Q: The target is a bacterial DUF47 family protein: MAITPLQLNSLITEARKARQALDKVLDYADLISKYAKDLPDEVGKLESGIRDCASEIERQIEEIRYHIYTVLNGMSVDPDEVKNAADKLLLYQGDISQIIEWVEEQKKGHEENSYWWRYWQAVSEVLRKRK

The starting minibinder is: MKRRKRRRRRRDRERLRRRIERVAESYERALEPFEEGIEVVSSSGGEDNEELIKILEELYEIFKEQYDEFVKLFKQ

The predicted pose of the binder on its target:
Amino acid sequence: MAITPLQLNSLITEARKARQALDKVLDYADLISKYAKDLPDEVGKLESGIRDCASEIERQIEEIRYHIYTVLNGMSVDPDEVKNAADKLLLYQGDISQIIEWVEEQKKGHEENSYWWRYWQAVSEVLRKRK
Amino acid sequence: MKRRKRRRRRRDRERLRRRIERVAESYERALEPFEEGIEVVSSSGGEDNEELIKILEELYEIFKEQYDEFVKLFKQ
Repeated sequence: MAITPLQLNSLITEARKARQALDKVLDYADLISKYAKDLPDEVGKLESGIRDCASEIERQIEEIRYHIYTVLNGMSVDPDEVKNAADKLLLYQGDISQIIEWVEEQKKGHEENSYWWRYWQAVSEVLRKRK
Repeated sequence: MKRRKRRRRRRDRERLRRRIERVAESYERALEPFEEGIEVVSSSGGEDNEELIKILEELYEIFKEQYDEFVKLFKQ
């Protein structure tokens, strides 16, 4: 099955959540150090193991993020999807100039020439032709 | 598009899926030390045991939730 840009975006979101979770893990590891001063060495080894696991998972997540962007930014924007997006936007709001402004703002949230930048640029172009 | 571009994108997506699977496996392996650590703390005396057990349980939940999320992605 072909993976879609939206599915790739979902993976990026999960990667971000995982990074945030790893930040919490490191905060808790610091608390283990605080509370474990008088406990057996096994607890200290657990803390070290937690940090090592978090570092390895973080590295793996960075590899996934890089891979996702490589795949996503190599994809072509589908003109039918762009037309459908423009049609849907016009159904929800009547002021085409405000819709174009909103679309340009979405575009600015992405690196130039990335997939989503090119997607929103194409949507903007369709809307401008209909204005 | 071209058939050759479609095959390359398929191989790229298969590699991505395998990377996601490896993350899930890493989370799964991380869960085992927490269970052992909770047993060690539970068997030890000390005023801080309840707080430390709570911290370990929160860490377990974080890793378990991430494992479950990556398993879902991998199985799709």

A: All structures and binding outcomes here are computational estimates, and none has been measured.

Q: The first step changes the binder's arginine 15 to tyrosine and leucine 73 to valine. Should I worry about binding?

A: Yes, it is predicted to worsen. Arg15 lies against target His67, and Leu73 against target Leu11 and Glu14. The variant cannot be placed reliably, so its contacts are unknown and the starting design remains the incumbent.

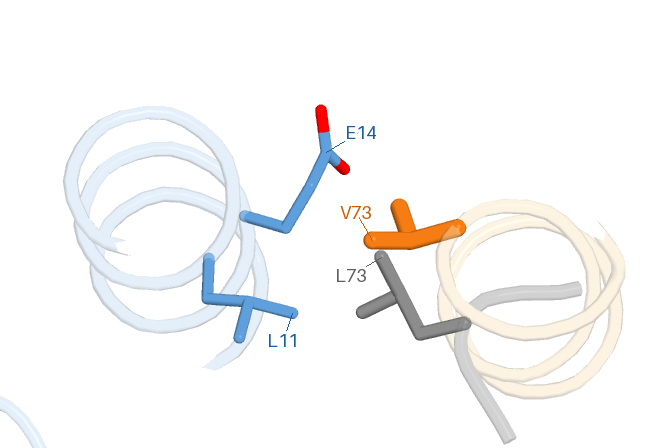
Leucine 73 to valine near target Leu11 and Glu14, with the old side chain gray, the new one orange and target residues blue. The close-ups each come from a single predicted structure, whose polar contacts are dashed; the discussion ignores those that don't recur across predictions.

Q: After arginine 19 to alanine, does binding go down?

A: Yes, in the prediction. Arg19, in the binder's first helix, forms a salt bridge with target Glu63, hydrogen-bonds to His67 and rests on Ile64. The new binding geometry is uncertain, but alanine is probably too short to replace these contacts.

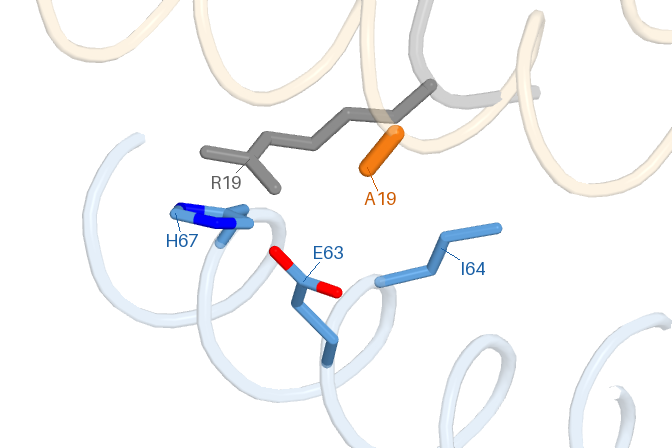
Arginine 19 to alanine near target Glu63, Ile64 and His67.

Q: Is binding diminished by glutamine 66 to serine with leucine 73 to isoleucine?

A: Yes, computed binding is diminished. Both sit in the second helix, where Gln66 covers target Ala18 and Ala21. No dependable complex emerges, and neither substitution can be singled out.

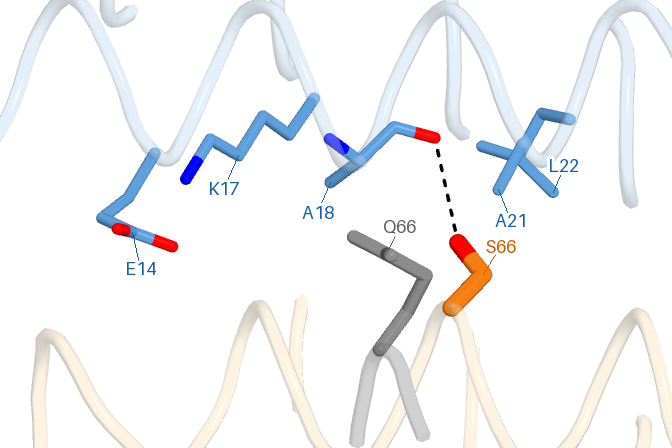
Glutamine 66 to serine near target Ala18 and Ala21.

Q: Should we expect improvement from proline 33 to phenylalanine?

A: Yes, improvement is expected, and this becomes the incumbent. Proline touches only target Leu46, whereas phenylalanine also reaches Gly49 and Ile50. The ring plausibly fills space left by glycine's missing side chain, and removing proline may steady the first helix.

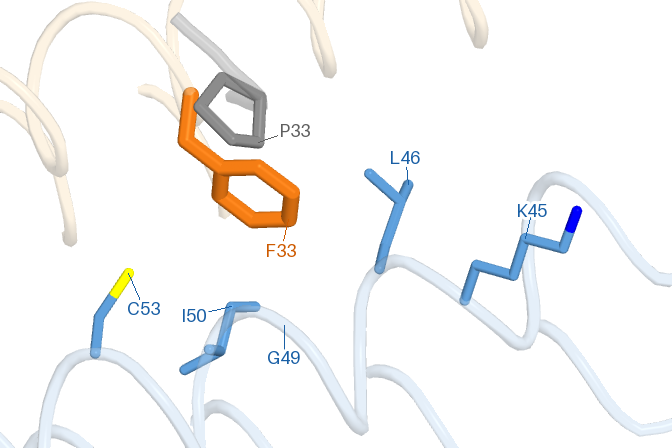
Proline 33 to phenylalanine near target Leu46, Gly49 and Ile50.

Q: Characterise the effect of leucine 16 to aspartate with tyrosine 27 to aspartate.

A: Unfavourable: predicted binding suffers. Position 16 trades packing against target His67 and Ile68 for a hydrogen bond to His67, and position 27 nearly loses touch with target Ile57. New polar contacts to target Glu56 do not compensate. Short, charged side chains probably suit these hydrophobic spots poorly.

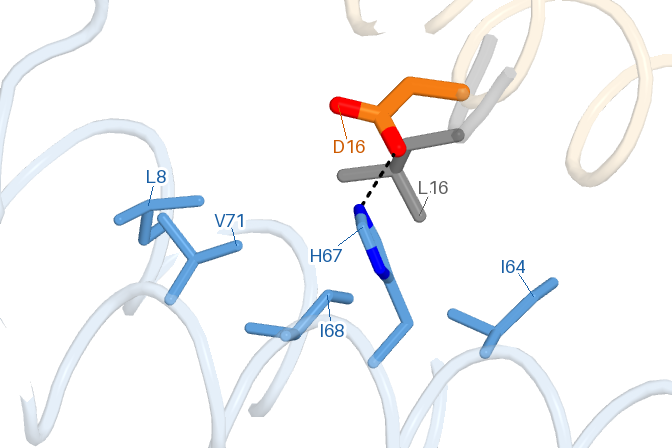
Leucine 16 to aspartate near target Ile64, His67 and Ile68.

Q: With leucine 52 to isoleucine and leucine 73 to isoleucine, is the binder poorer than the incumbent?

A: No, it is modelled as better, and both carry forward. Position 52 keeps target Tyr35 and exchanges Ile32 for Leu39. Position 73 keeps target Ser10, Leu11 and Glu14, adding packing and a backbone hydrogen bond with Gln7. Credit cannot be divided, though Ile73 also appeared in the weaker Ser66 variant, which casts suspicion on that serine.

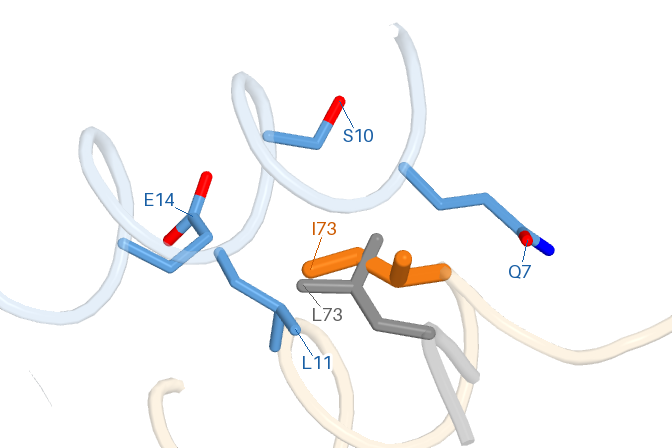
Leucine 73 to isoleucine near target Gln7, Ser10, Leu11 and Glu14.

Q: Should I worry about tyrosine 27 to tryptophan with valine 41 to methionine?

A: Yes, binding is predicted to worsen sharply. In the incumbent, Tyr27 rests on target Ile57 and Val41 on target Val43. Either larger replacement might crowd the interface, but the modelled complex is too uncertain to show it.

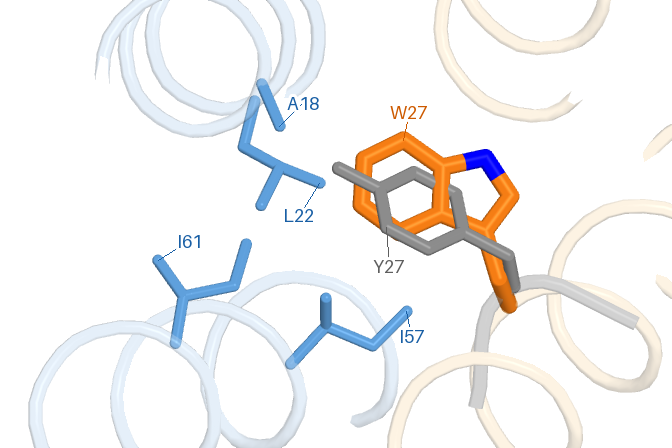
Tyrosine 27 to tryptophan near target Ile57 and Ile61.

Q: Does binding go down after tyrosine 27 to alanine and glutamate 69 to aspartate?

A: Yes, steeply in the prediction, with no trustworthy placement. Alanine removes the ring that meets target Ile57, while aspartate keeps the negative charge that Glu69 holds near target Glu14. Tyrosine may fit position 27 particularly well, although it is never replaced alone.

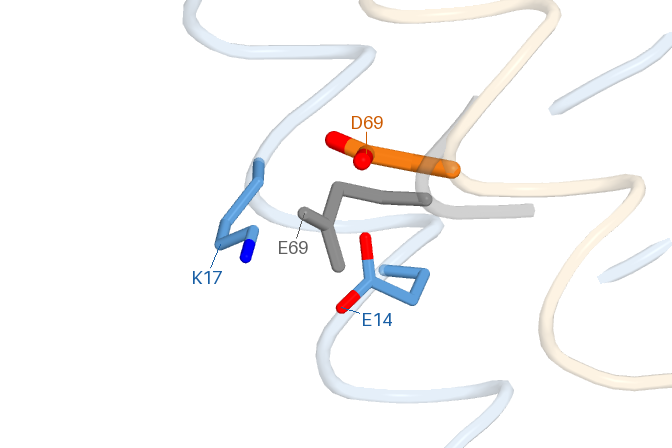
Glutamate 69 to aspartate near target Glu14 and Lys17.

Q: Is binding diminished by arginine 13 to phenylalanine with isoleucine 55 to threonine?

A: Yes, computed binding is greatly diminished. Arg13 only grazes target Val71, whereas Ile55 nestles among target Tyr28, Leu31, Ile32 and Tyr35. Putting polar threonine in that hydrophobic patch is the likelier cause, but the substitutions come together and yield no reliable structure.

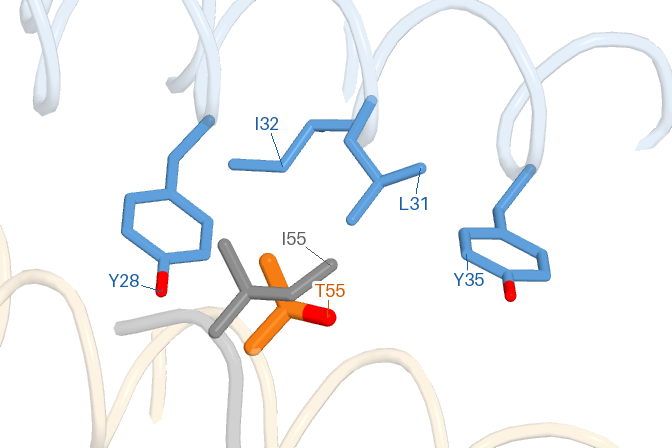
Isoleucine 55 to threonine near target Tyr28, Leu31, Ile32 and Tyr35.

Q: Should we expect improvement from arginine 13 to methionine?

A: No, expect no meaningful change. Methionine turns the glancing contact with target Val71 into packing against Val71 and Ile3. This position seems to contribute little, and the incumbent keeps arginine.

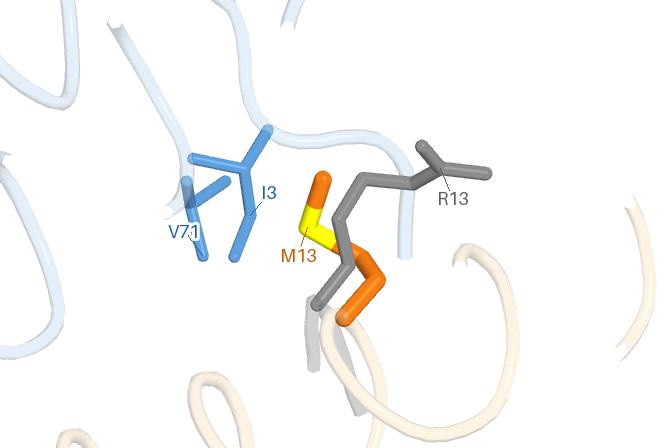
Arginine 13 to methionine near target Ile3 and Val71.

Q: Characterise arginine 19 to tryptophan with proline 33's replacement changed again, phenylalanine 33 to tryptophan.

A: Neutral: predicted binding is about level, so neither is kept. Trp19 loses the salt bridge but lies across target Gln60, Glu63, Ile64 and His67, still hydrogen-bonding to His67. Trp33 keeps target Leu46 and Gly49 and swaps Cys53 for Ile50. Given the alanine result, reach and hydrogen bonding may matter more than charge at 19, unless the two substitutions offset each other.

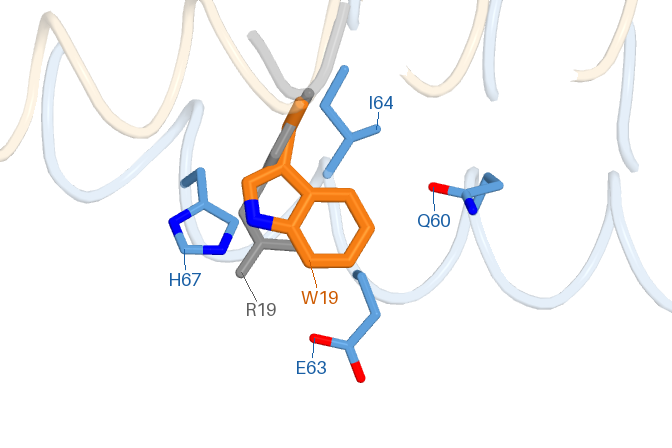
Arginine 19 to tryptophan near target Gln60, Glu63, Ile64 and His67.

Q: Do aspartate 12 to arginine and glutamate 51 to isoleucine make a poorer binder?

A: No, a better one by prediction, and it becomes the incumbent. Position 12 gives up a backbone hydrogen bond to target His67 and leans on Thr70. Position 51 stays against target Tyr35, whose ring may prefer a hydrophobic neighbour. Removing acidic side chains could also suit this glutamate-rich target, but neither substitution is isolated.

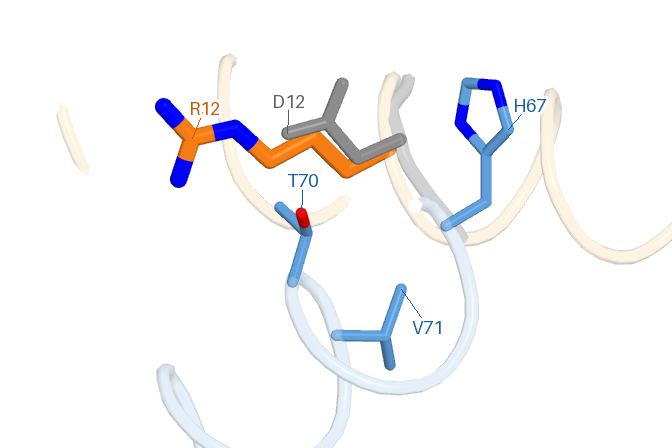
Aspartate 12 to arginine near target His67, Thr70 and Val71.

Q: Should I worry about leucine 59 to isoleucine?

A: No, it seems to leave predicted binding alone. Both isomers contact target Val25, Tyr28 and Ile50, so the pocket apparently accepts either shape. Leucine stays.

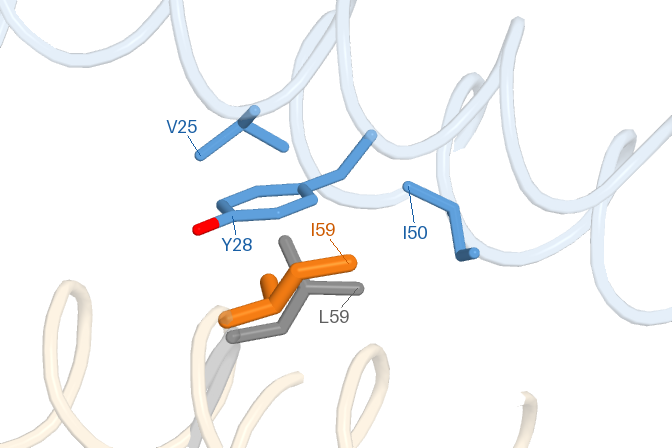
Leucine 59 to isoleucine near target Val25, Tyr28 and Ile50.

Q: After aspartate 48 to asparagine, does binding go down?

A: No, it stays level in the model. This residue, in the loop between the binder's helices, still touches target Tyr35 and adds a hydrogen bond to its backbone. That bond may merely replace one to water, and the incumbent stands.

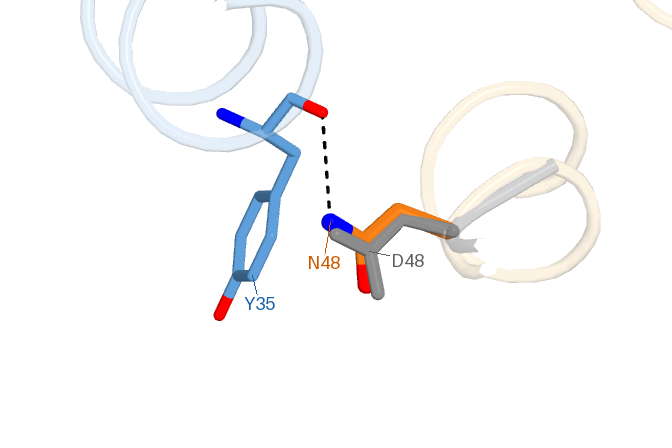
Aspartate 48 to asparagine near target Tyr35.

Q: Is binding diminished by aspartate 48 to asparagine together with isoleucine 55 to leucine?

A: No, computed binding is undiminished, though no better, so neither is adopted. Asn48 repeats its hydrogen bond, and Leu55 meets target Tyr28, Leu31 and Ile32 just as isoleucine does. Alongside the threonine variant, this suggests that hydrophobic bulk matters more here than branching.

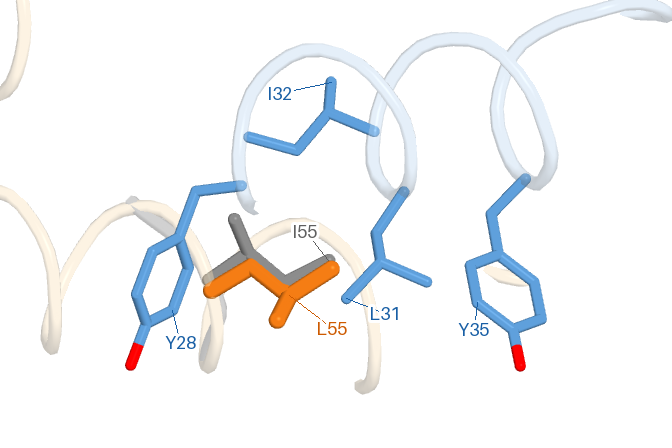
Isoleucine 55 to leucine near target Tyr28, Leu31, Ile32 and Tyr35.

Q: Should we expect improvement from glutamate 58 to lysine?

A: No, expect a decline. Both side chains lie against target Tyr28, while binder Phe63 loses contact with target Cys53. The contacts do not clearly explain the drop.

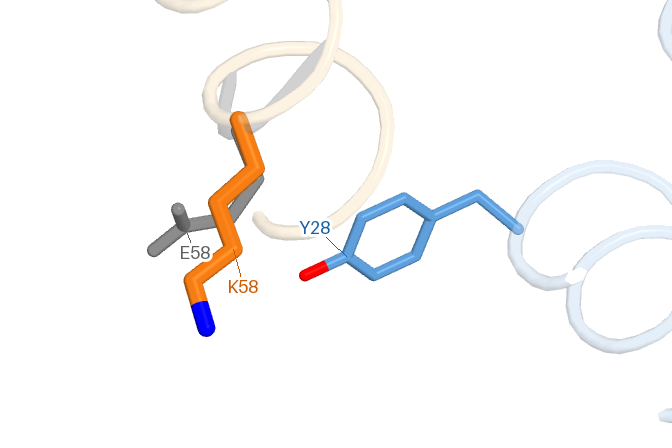
Glutamate 58 to lysine near target Tyr28.

Q: Characterise alanine 30 to asparagine with glutamine 66 to serine.

A: Unfavourable: modelled binding suffers. Asn30 still meets target Cys53, but brings a polar group to it. Ser66 hardly reaches target Ala18, which glutamine covers. Both variants with Ser66 decline, suggesting that length helps there, though each has another substitution.

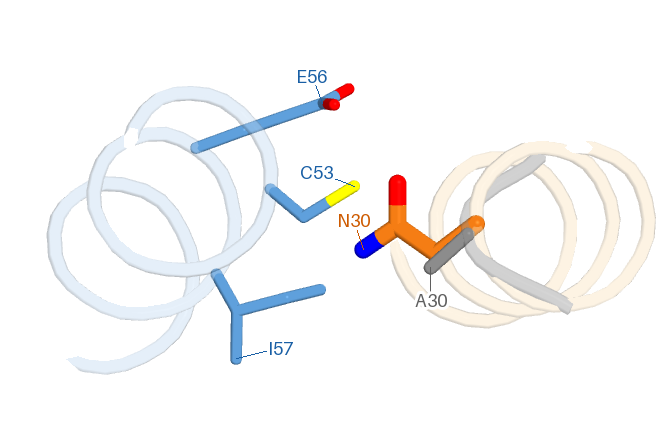
Alanine 30 to asparagine near target Cys53, Glu56 and Ile57.

Q: Which design comes out best overall?

A: The incumbent, which carries aspartate 12 to arginine, proline 33 to phenylalanine, glutamate 51 to isoleucine, leucine 52 to isoleucine and leucine 73 to isoleucine. It is predicted to bind far better than the start, with a confidently modelled interface.

Its sequence is: MKRRKRRRRRRRRERLRRRIERVAESYERALEFFEEGIEVVSSSGGEDNEIIIKILEELYEIFKEQYDEFVKIFKQ

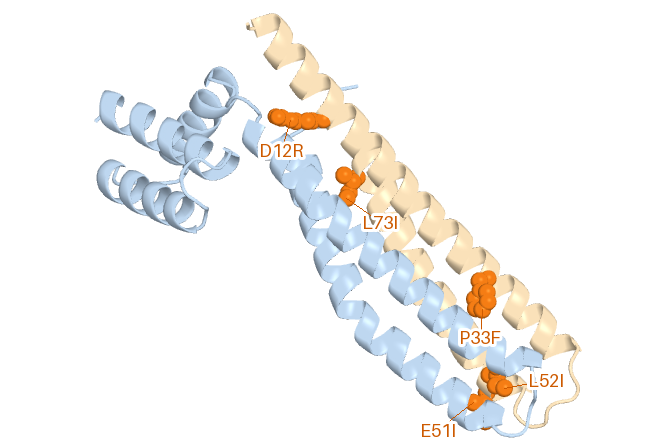
The whole final complex, with the target pale blue, the binder pale orange and side chains that differ from the start as orange spheres.

Q: What does this target want from a binder?

A: The predictions favour two helices with well-fitted hydrophobic faces. On the first, the clearest gain is an aromatic ring at binder position 33, over target Leu46, Gly49 and Ile50. Position 19 favours a long side chain that hydrogen-bonds to target His67. On evidence from paired substitutions, it is also best to keep binder Leu16 against target Ile68, Tyr27 against target Ile57 and Ala30 against target Cys53, and to include Arg12 by target Thr70.

On the second helix, the predictions favour aliphatic side chains at 51, 52, 55 and 59, along the patch running from target Val25 to Tyr35. The best design also has glutamine at 66 over target Ala18 and isoleucine at 73 by target Gln7 and Leu11.

They disfavour alanine at 19, lysine at 58 and, less certainly, short polar side chains on the hydrophobic faces. Extra contacts at binder positions 13 and 48 bring no predicted gain.